The starting design is an 81-residue minibinder that lies against its target, an HTH arsR-type domain-containing protein from the Terrabacteria group, mainly through its second helix.

Target sequence: MMSKYENYDLAVNEMSEDELSDLADLFKMFSDSTRIKILYDLLEGEKNVGEITKDLGMNQSAISHQLKLLKTSKLIKSRREGKAMIYSLADDHVKTIIATGKEHIEED

Starting binder: SKEIEEVKAKLAEVKAEIIETTAEYGILASKYAELKKTGASKKKIESTKFFMKMAALAINVLELLYEKLEKRLEEAEKAEQ

A model of the two together, with the target as the first chain:
Amino acid sequence: MMSKYENYDLAVNEMSEDELSDLADLFKMFSDSTRIKILYDLLEGEKNVGEITKDLGMNQSAISHQLKLLKTSKLIKSRREGKAMIYSLADDHVKTIIATGKEHIEED
Amino acid sequence: SKEIEEVKAKLAEVKAEIIETTAEYGILASKYAELKKTGASKKKIESTKFFMKMAALAINVLELLYEKLEKRLEEAEKAEQ
């Protein structure tokens, strides 16, 4: 008999160890308000660290740390443009997840 | 063997992550209770509840990963007998 995951058996039990690790990382990244604020800010479009810092009104060192975590978890990507590093949401699927989550919270 | 040692290392890492995420969930739960007690805005209460749900989902997925690794360890140990 399947345990507490019975309602998710068909989808989750078929996932590889690496896919499960990635899924857990995804949920972990969404469990912090600062990381979520950064992701929401990037829904507006790509930004450098200075723009994100200004939008959130937070310490740049703290924002840079969170950007590294989000990049490692593949939720955001970066590219160099001149001397600046430009950040954006990793792909359209991530963008859809973030936008849907924002809409859900705001429906209340 | 190398596979047994590798799986044991992965189990330890996942266990540590479960413990850490459970502690983070506890911090969020305490914040949620305080927000309800002090009559905070509905938006603050609901966003904290959302963060708790995300932490809980992470824990549930990590526990499934842990179970999957336990089965692999058991199979690897049987193969060496």

In the middle of that helix, binder M54, L57, A58 and V61 cover a largely hydrophobic patch around target F27. Toward one end, binder F50 rests on target I105; toward the other, binder L65, K68, L69 and R72 gather around target E17. The first helix contributes salt bridges from the binder's own E17 and E20 to target K28.

All structures and binding outcomes here are computed, not measured. Each variant is built on the best design so far and compared with it, and edits always name binder residues.

## Variant 1: A33→G/E46→K

Neither A33, in the first helix, nor E46, in the second, has a lasting contact with the target. Together, the edits are predicted to stabilize the complex, and both are carried forward.

K46 hydrogen bonds to the backbone of target I105 and E107, while G33 stays out of contact. The target's chain ends in acidic residues, so lysine plausibly suits this neighborhood better than glutamate, although the edits were not tested separately.

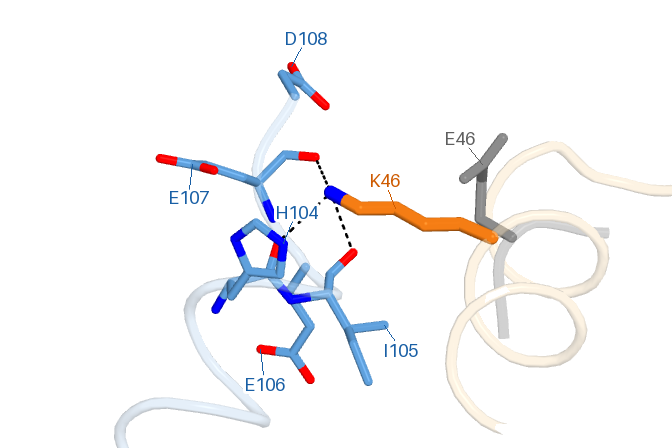
E46→K beside target H104 through D108, with the old side chain in gray, the new one in orange and target residues in blue. Only one of the repeated predictions is pictured each time, with dashes for its possible hydrogen bonds; the text counts only contacts that most of the models share.

## Variant 2: K49→A/R72→H

In the second helix, K49 has no steady partner, while R72 forms a salt bridge with target E17. Computed binding is essentially unchanged, so the edits are not kept.

A49 makes no contact either. H72 lies against target E17 and hydrogen bonds to it, which may make up for the lost salt bridge.

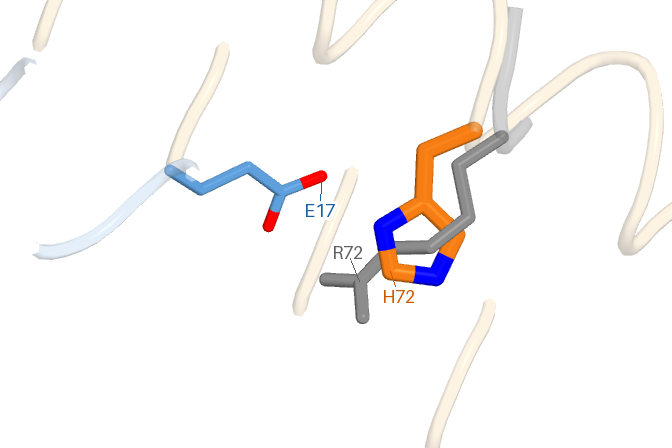
R72→H next to target E17.

## Variant 3: K31→E/K43→R

These lysines, one on each helix, have no regular contact with the target. Replacing them leaves predicted stability about where it was, and the best design so far stands.

E31 finds no partner, and R43 only grazes target I105 and D108. Both seem too peripheral in this design to matter much.

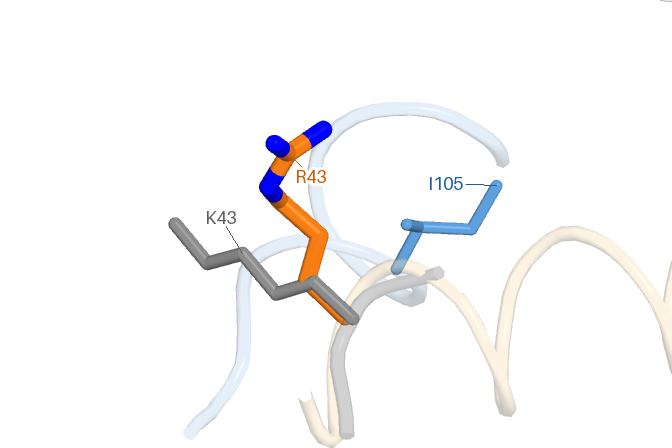
K43→R shown with target I105.

## Variant 4: A55→N/L64→M

Along the second helix, A55 brushes target S31 and L64 rests on target V12. Computed binding goes down, and the variant is dropped.

The new residues keep those same contacts, but binder A58 comes away from target F27 and K28. Perhaps the larger, polar asparagine disturbs how the helix seats, though the methionine could also contribute.

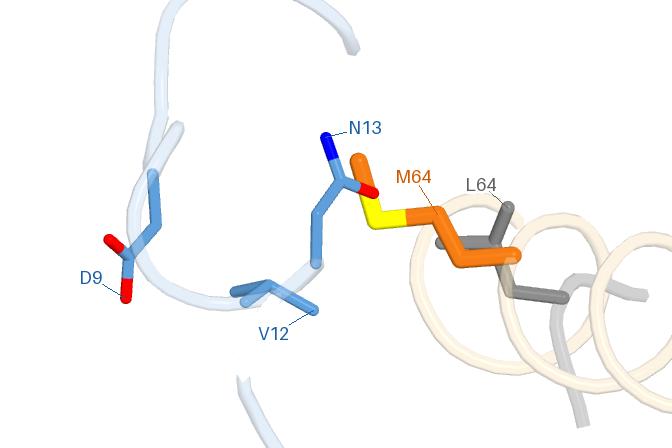
L64→M near target D9, V12 and N13.

## Variant 5: L28→F/I59→M

L28, in the first helix, just reaches target S31; I59, in the second, has no steady target contact. This pair is predicted to destabilize the complex and is set aside.

F28 sits more fully against target S31, and M59 remains off the interface. The contacts do not explain the loss.

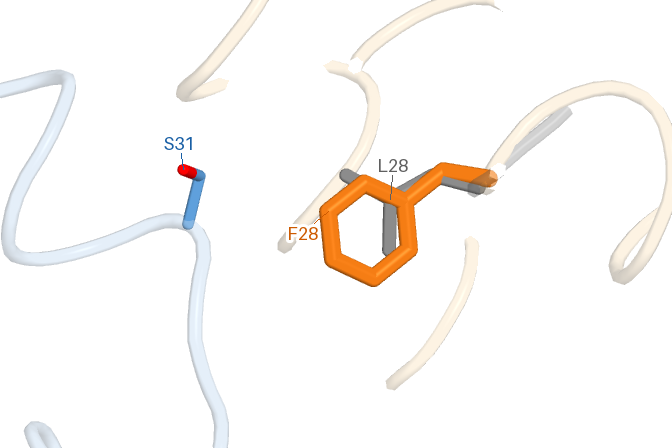
L28→F beside target S31.

## Variant 6: L62→I/L69→M

Both leucines belong to the second helix, with L62 against target A24 and L69 against target E17. Computed binding holds level, and the leucines stay.

I62 and M69 keep the same partners, suggesting that these sites accept similar hydrophobic side chains. Binder E17 also no longer sits close to the like charge of target D25, with no net benefit predicted.

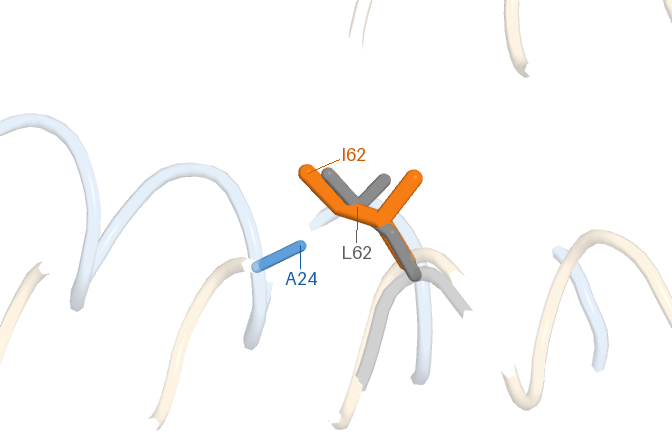
L62→I next to target A24.

## Variant 7: E20→Y/K46→Y/K68→V

Binder E20 forms a salt bridge with target K28, and K46 hydrogen bonds to the backbone of target I105 and E107. K68 bonds to the backbone of target M15 while lying along target S16 and E17. With all three replaced, computed binding falls, and the edits are discarded.

Y20 loses steady contact, Y46 only skims target I105 and E107, and V68 hardly reaches target E17 and L20. A salt bridge appears between binder K10 and target E17, but it probably cannot repay the polar contacts given up.

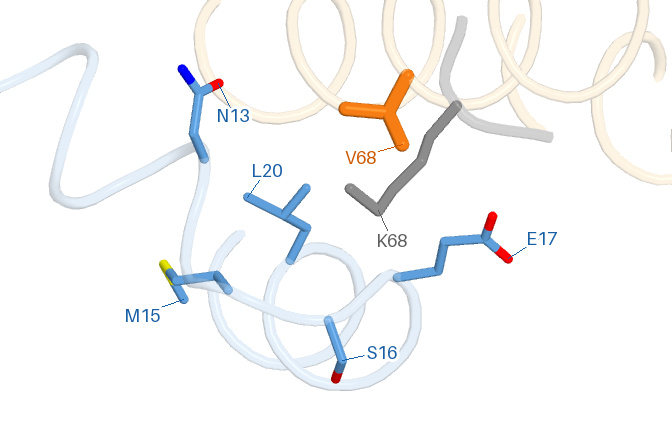
K68→V among target N13, M15, S16, E17 and L20.

## Variant 8: F50→Y/L65→A

F50 leans on target I105, and farther along the second helix L65 nestles among target E17, L20 and S21. The variant is predicted to destabilize the complex severely and is not kept.

Y50 adds contact with target H104, but A65 reaches only target L20, and binder K68 loses its bond to the target M15 backbone. Despite some new contacts elsewhere, removing the leucine likely leaves a poorly filled space. A cost from the tyrosine's hydroxyl cannot be excluded.

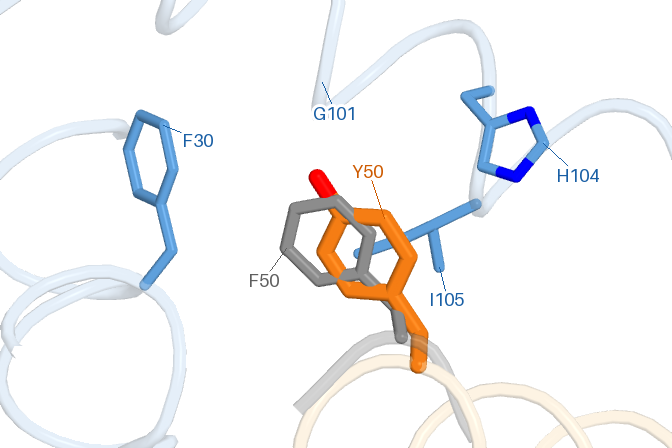
F50→Y with target F30, G101, H104 and I105.

## Variant 9: F50→R/F51→V/A55→N

In this stretch of the second helix, F50 touches target I105, F51 covers target S31 and S33, and A55 lightly meets target S31. Computed binding drops, so the best design so far is unchanged.

R50 still contacts target I105, V51 keeps only target S31, and N55 remains marginal. Binder E20 loses its salt bridge to target K28, and binder K46 its bond to target E107. A55→N has now appeared in two losing variants, which makes it a suspect, but putting a charge against a hydrophobic isoleucine may also hurt.

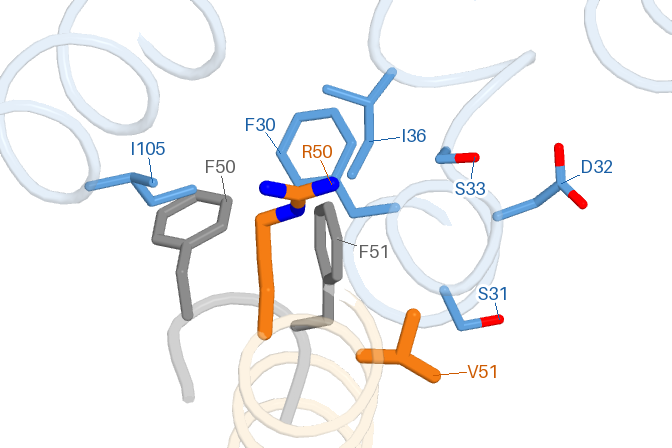
F51→V and F50→R with target F30 through S33, I36 and I105.

## Variant 10: E5→A/K44→D/F51→A

E5, in the first helix, and K44, in the second, lack steady target contacts, while F51 lies over target S31 and S33. Computed binding goes up, making this the best design so far.

D44 forms a salt bridge with target K37, A51 fits against target S31 and D32, and A5 stays clear. Elsewhere, binder K31 hydrogen bonds to target S33, and binder K46 and S47 gain contact with target E106 and I36, respectively. Binder E20 and A58 let go of target K28, and K46 loses its bond to target E107.

Complementary charge and the removal of a bulky ring may together let this end settle differently. Shrinking position 51 is no guarantee, since valine there was part of a losing variant.

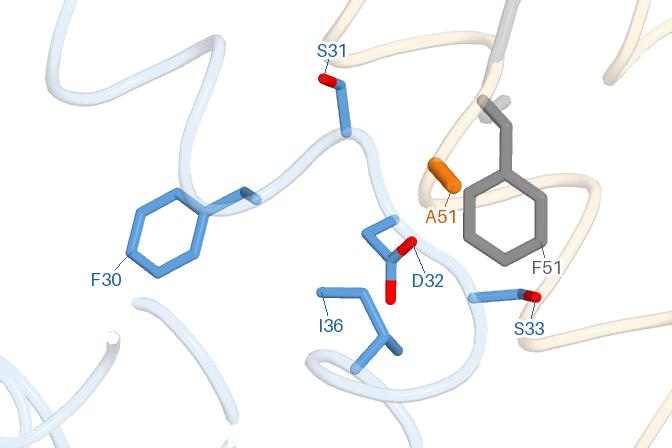
F51→A beside target F30 through S33 and I36.

## Variant 11: M54→N/R72→H

M54 sits at the center of the interface on target F27, F30 and S31, and R72 pairs with target E17. The edits are predicted to destabilize the complex and are left behind.

N54 keeps target F30 and S31 but loses F27, and binder F50 parts from target Y40. H72 again hydrogen bonds to target E17. Because histidine was tolerated there earlier, the likelier cause is a short, polar amide replacing methionine against aromatic rings.

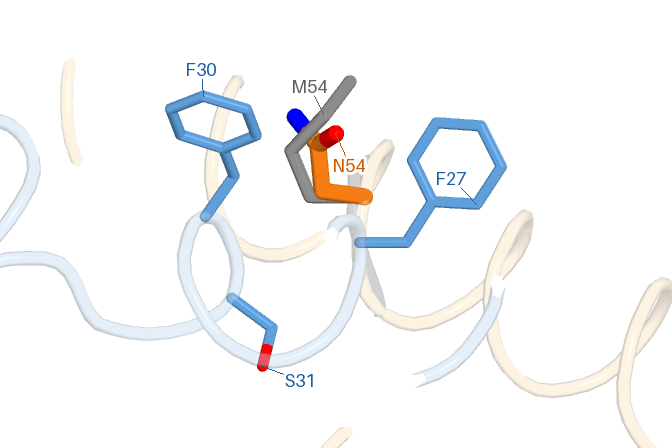
M54→N facing target F27, F30 and S31.

## Variant 12: K31→E/M54→N/Q81→S

K31 now hydrogen bonds to target S33, M54 covers target F27, F30 and S31, and Q81, at the binder's tail, has no steady partner. Computed binding declines, and none of the edits is retained.

E31 gives up the hydrogen bond, and S81 remains free. Binder K49 and K53 slip off target I105, and F50 off target Y40. N54 keeps all of methionine's neighbors this time, so any cost it carries may lie more in polarity than in reach.

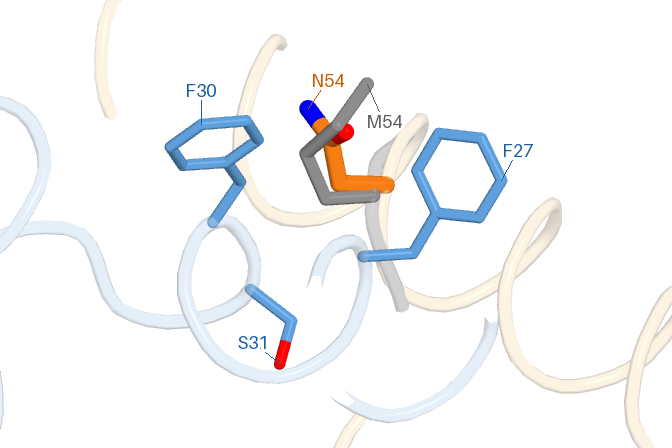
M54→N with target F27, F30 and S31 around it.

## Variant 13: K43→R/S47→I

Early in the second helix, K43 grazes target D55 and L56, and S47 sits against target I36 and K37. The predicted effect on stability is neutral, so the edits are not adopted.

R43 makes a salt bridge with target E106, and I47 extends its contacts to target S33 and Y40. Meanwhile, binder F50 loses target Y40, and K49 and K53 lose target I105. The gains and losses may simply cancel.

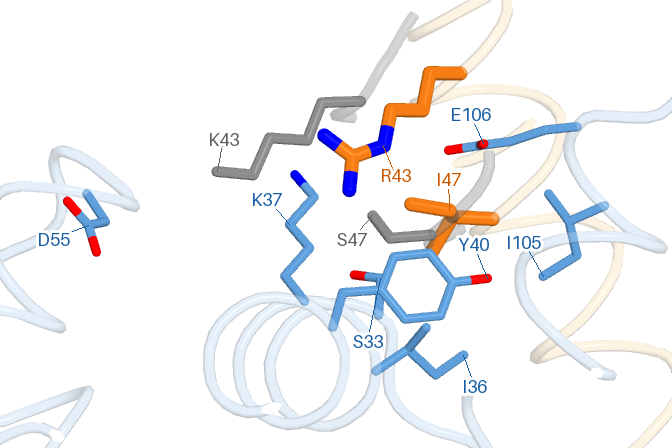
S47→I and K43→R with target S33, I36, K37, Y40, D55, I105 and E106.

## Variant 14: E17→Q/E24→N

On the first helix, binder E17 forms a salt bridge with target K28 but also lies near the negative charge of target D25. Binder E24 has no steady contact. The pair is predicted to stabilize the complex, and both edits join the best design so far.

Q17 holds target K28 through a hydrogen bond, without the charge conflict. N24 hydrogen bonds to target S31, including its backbone. Neutral amides appear to suit this polar edge, though the share due to each edit is unknown.

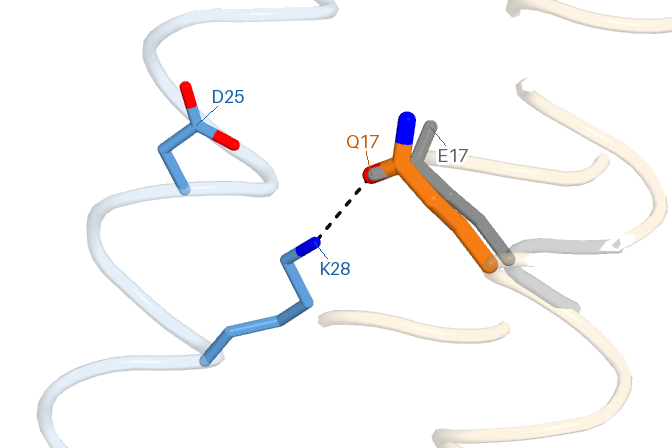
E17→Q near target D25 and K28.

## Variant 15: M54→N/E75→R

M54 now rests on target F30 and S31, while E75, late in the second helix, is off the interface. Computed binding goes down, and the variant is set aside.

N54 has the same neighbors, R75 finds none, and binder F50 again loses target Y40. M54→N has lost with three different sets of companion edits, which strongly suggests a preference for a hydrophobic side chain here.

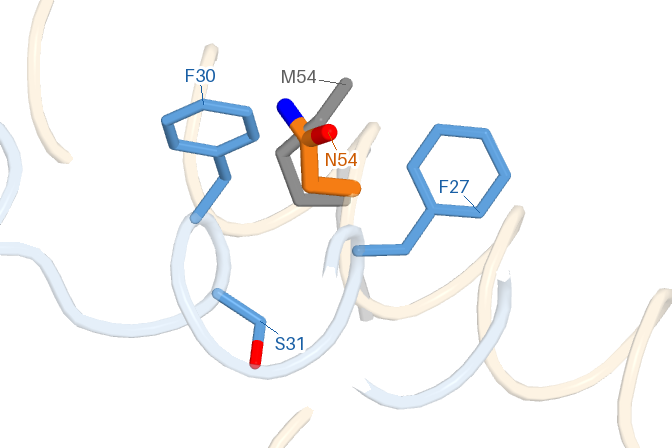
M54→N alongside target F27, F30 and S31.

## Variant 16: S47→Q/L65→T/R72→M

S47 touches target I36 and K37, L65 fills the space by target E17, L20 and S21, and R72 forms its salt bridge with target E17. A less stable complex is predicted, so these edits go no further.

Q47 adds contact with target Y40 and a hydrogen bond to target K37. However, T65 reaches only target L20, and M72 touches target E17 without a charge to pair with it, although binder K10 now supplies one. As with alanine earlier, lost bulk at position 65 is a plausible cause.

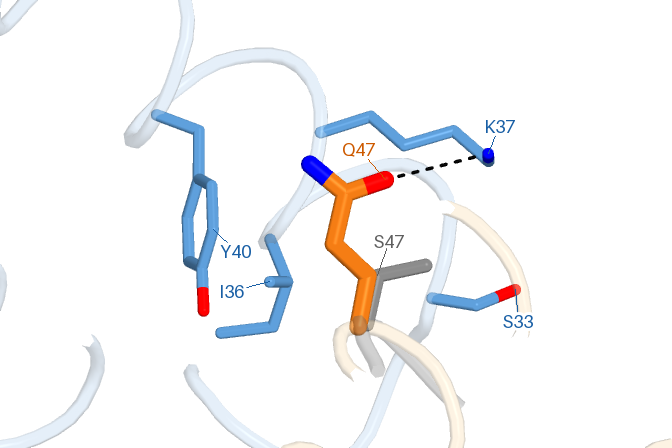
S47→Q among target S33, I36, K37 and Y40.

## Variant 17: K49→A/R72→H

This pair returns in a new setting, where K49 lies against target I105 and R72 still pairs with target E17. Computed binding scarcely moves, and the best design so far stays in place.

A49 only just reaches target I105, H72 hydrogen bonds to target E17, and binder K53 gains a hydrogen bond to target H104. The contacts given up seem to be replaceable.

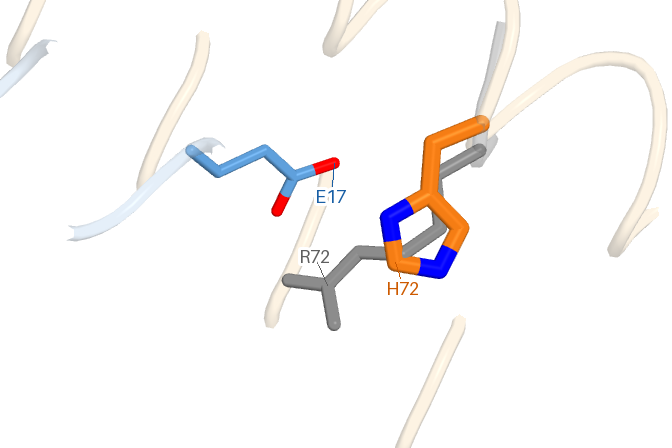
R72→H beside target E17.

## Variant 18: S47→L/K68→H

S47 meets target I36 and K37, while K68 bonds to the backbone of target M15 and stretches along target E17 and L20. The edits are predicted to destabilize the complex and are not kept.

L47 reaches target Y40, but binder F50 loses that contact, and binder K46 and K49 lose target E106 and I105, respectively. H68 hydrogen bonds to target E17 but gives up target M15 and L20. Both crowding near position 47 and histidine's shorter reach could contribute.

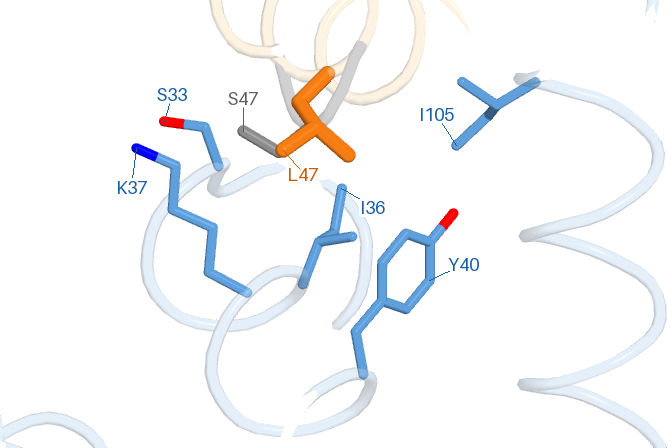
S47→L with target S33, I36, K37, Y40 and I105.

## The final design and what the target wants

The overall best is variant 14, which carries E5→A/E17→Q/E24→N/A33→G/K44→D/E46→K/F51→A. Its computed binding is far better than that of the starting design, and its interface is modelled with confidence.

Final binder: SKEIAEVKAKLAEVKAQIIETTANYGILASKYGELKKTGASKKDIKSTKFAMKMAALAINVLELLYEKLEKRLEEAEKAEQ

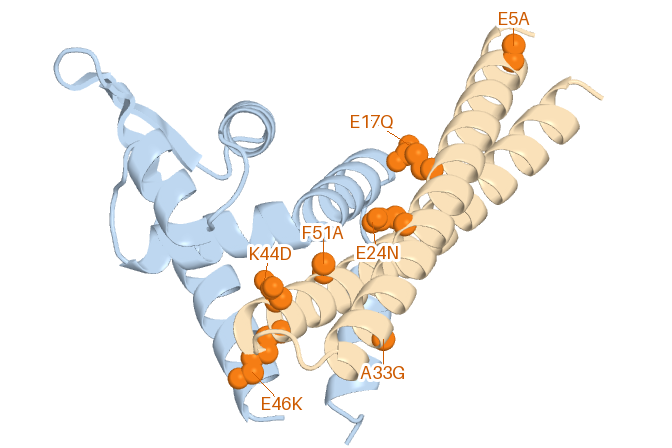
The whole final complex, with the target in pale blue, the binder in pale orange and side chains that differ from the start as orange spheres.

The predictions favor a hydrophobic stripe along the binder's second helix. M54 meets target F30, L57, A58 and V61 cover target F27, L65 fills the space by target L20, and F50 lies among target I36, Y40 and I105. The case for nonpolar bulk is strongest at positions 54 and 65, while 62 and 69 tolerate similar replacements. Alanine is enough at 51.

Around that stripe, the predictions favor matched polar groups: an acid at binder position 44 for target K37, lysine at 46 near the target's acidic tail, and neutral amides at 17 and 24 for target K28 and S31. Binder lysines at 31 and 68 reach target S33 and the M15 backbone, and either arginine or histidine at 72 serves target E17.

The changes to avoid, as modelled, are asparagine at binder position 54 and possibly 55, and shorter side chains at 65 or 68. Larger residues at 47 add contacts, but no variant carrying one improves computed binding. Since every variant combines edits, these preferences for individual positions remain inferences.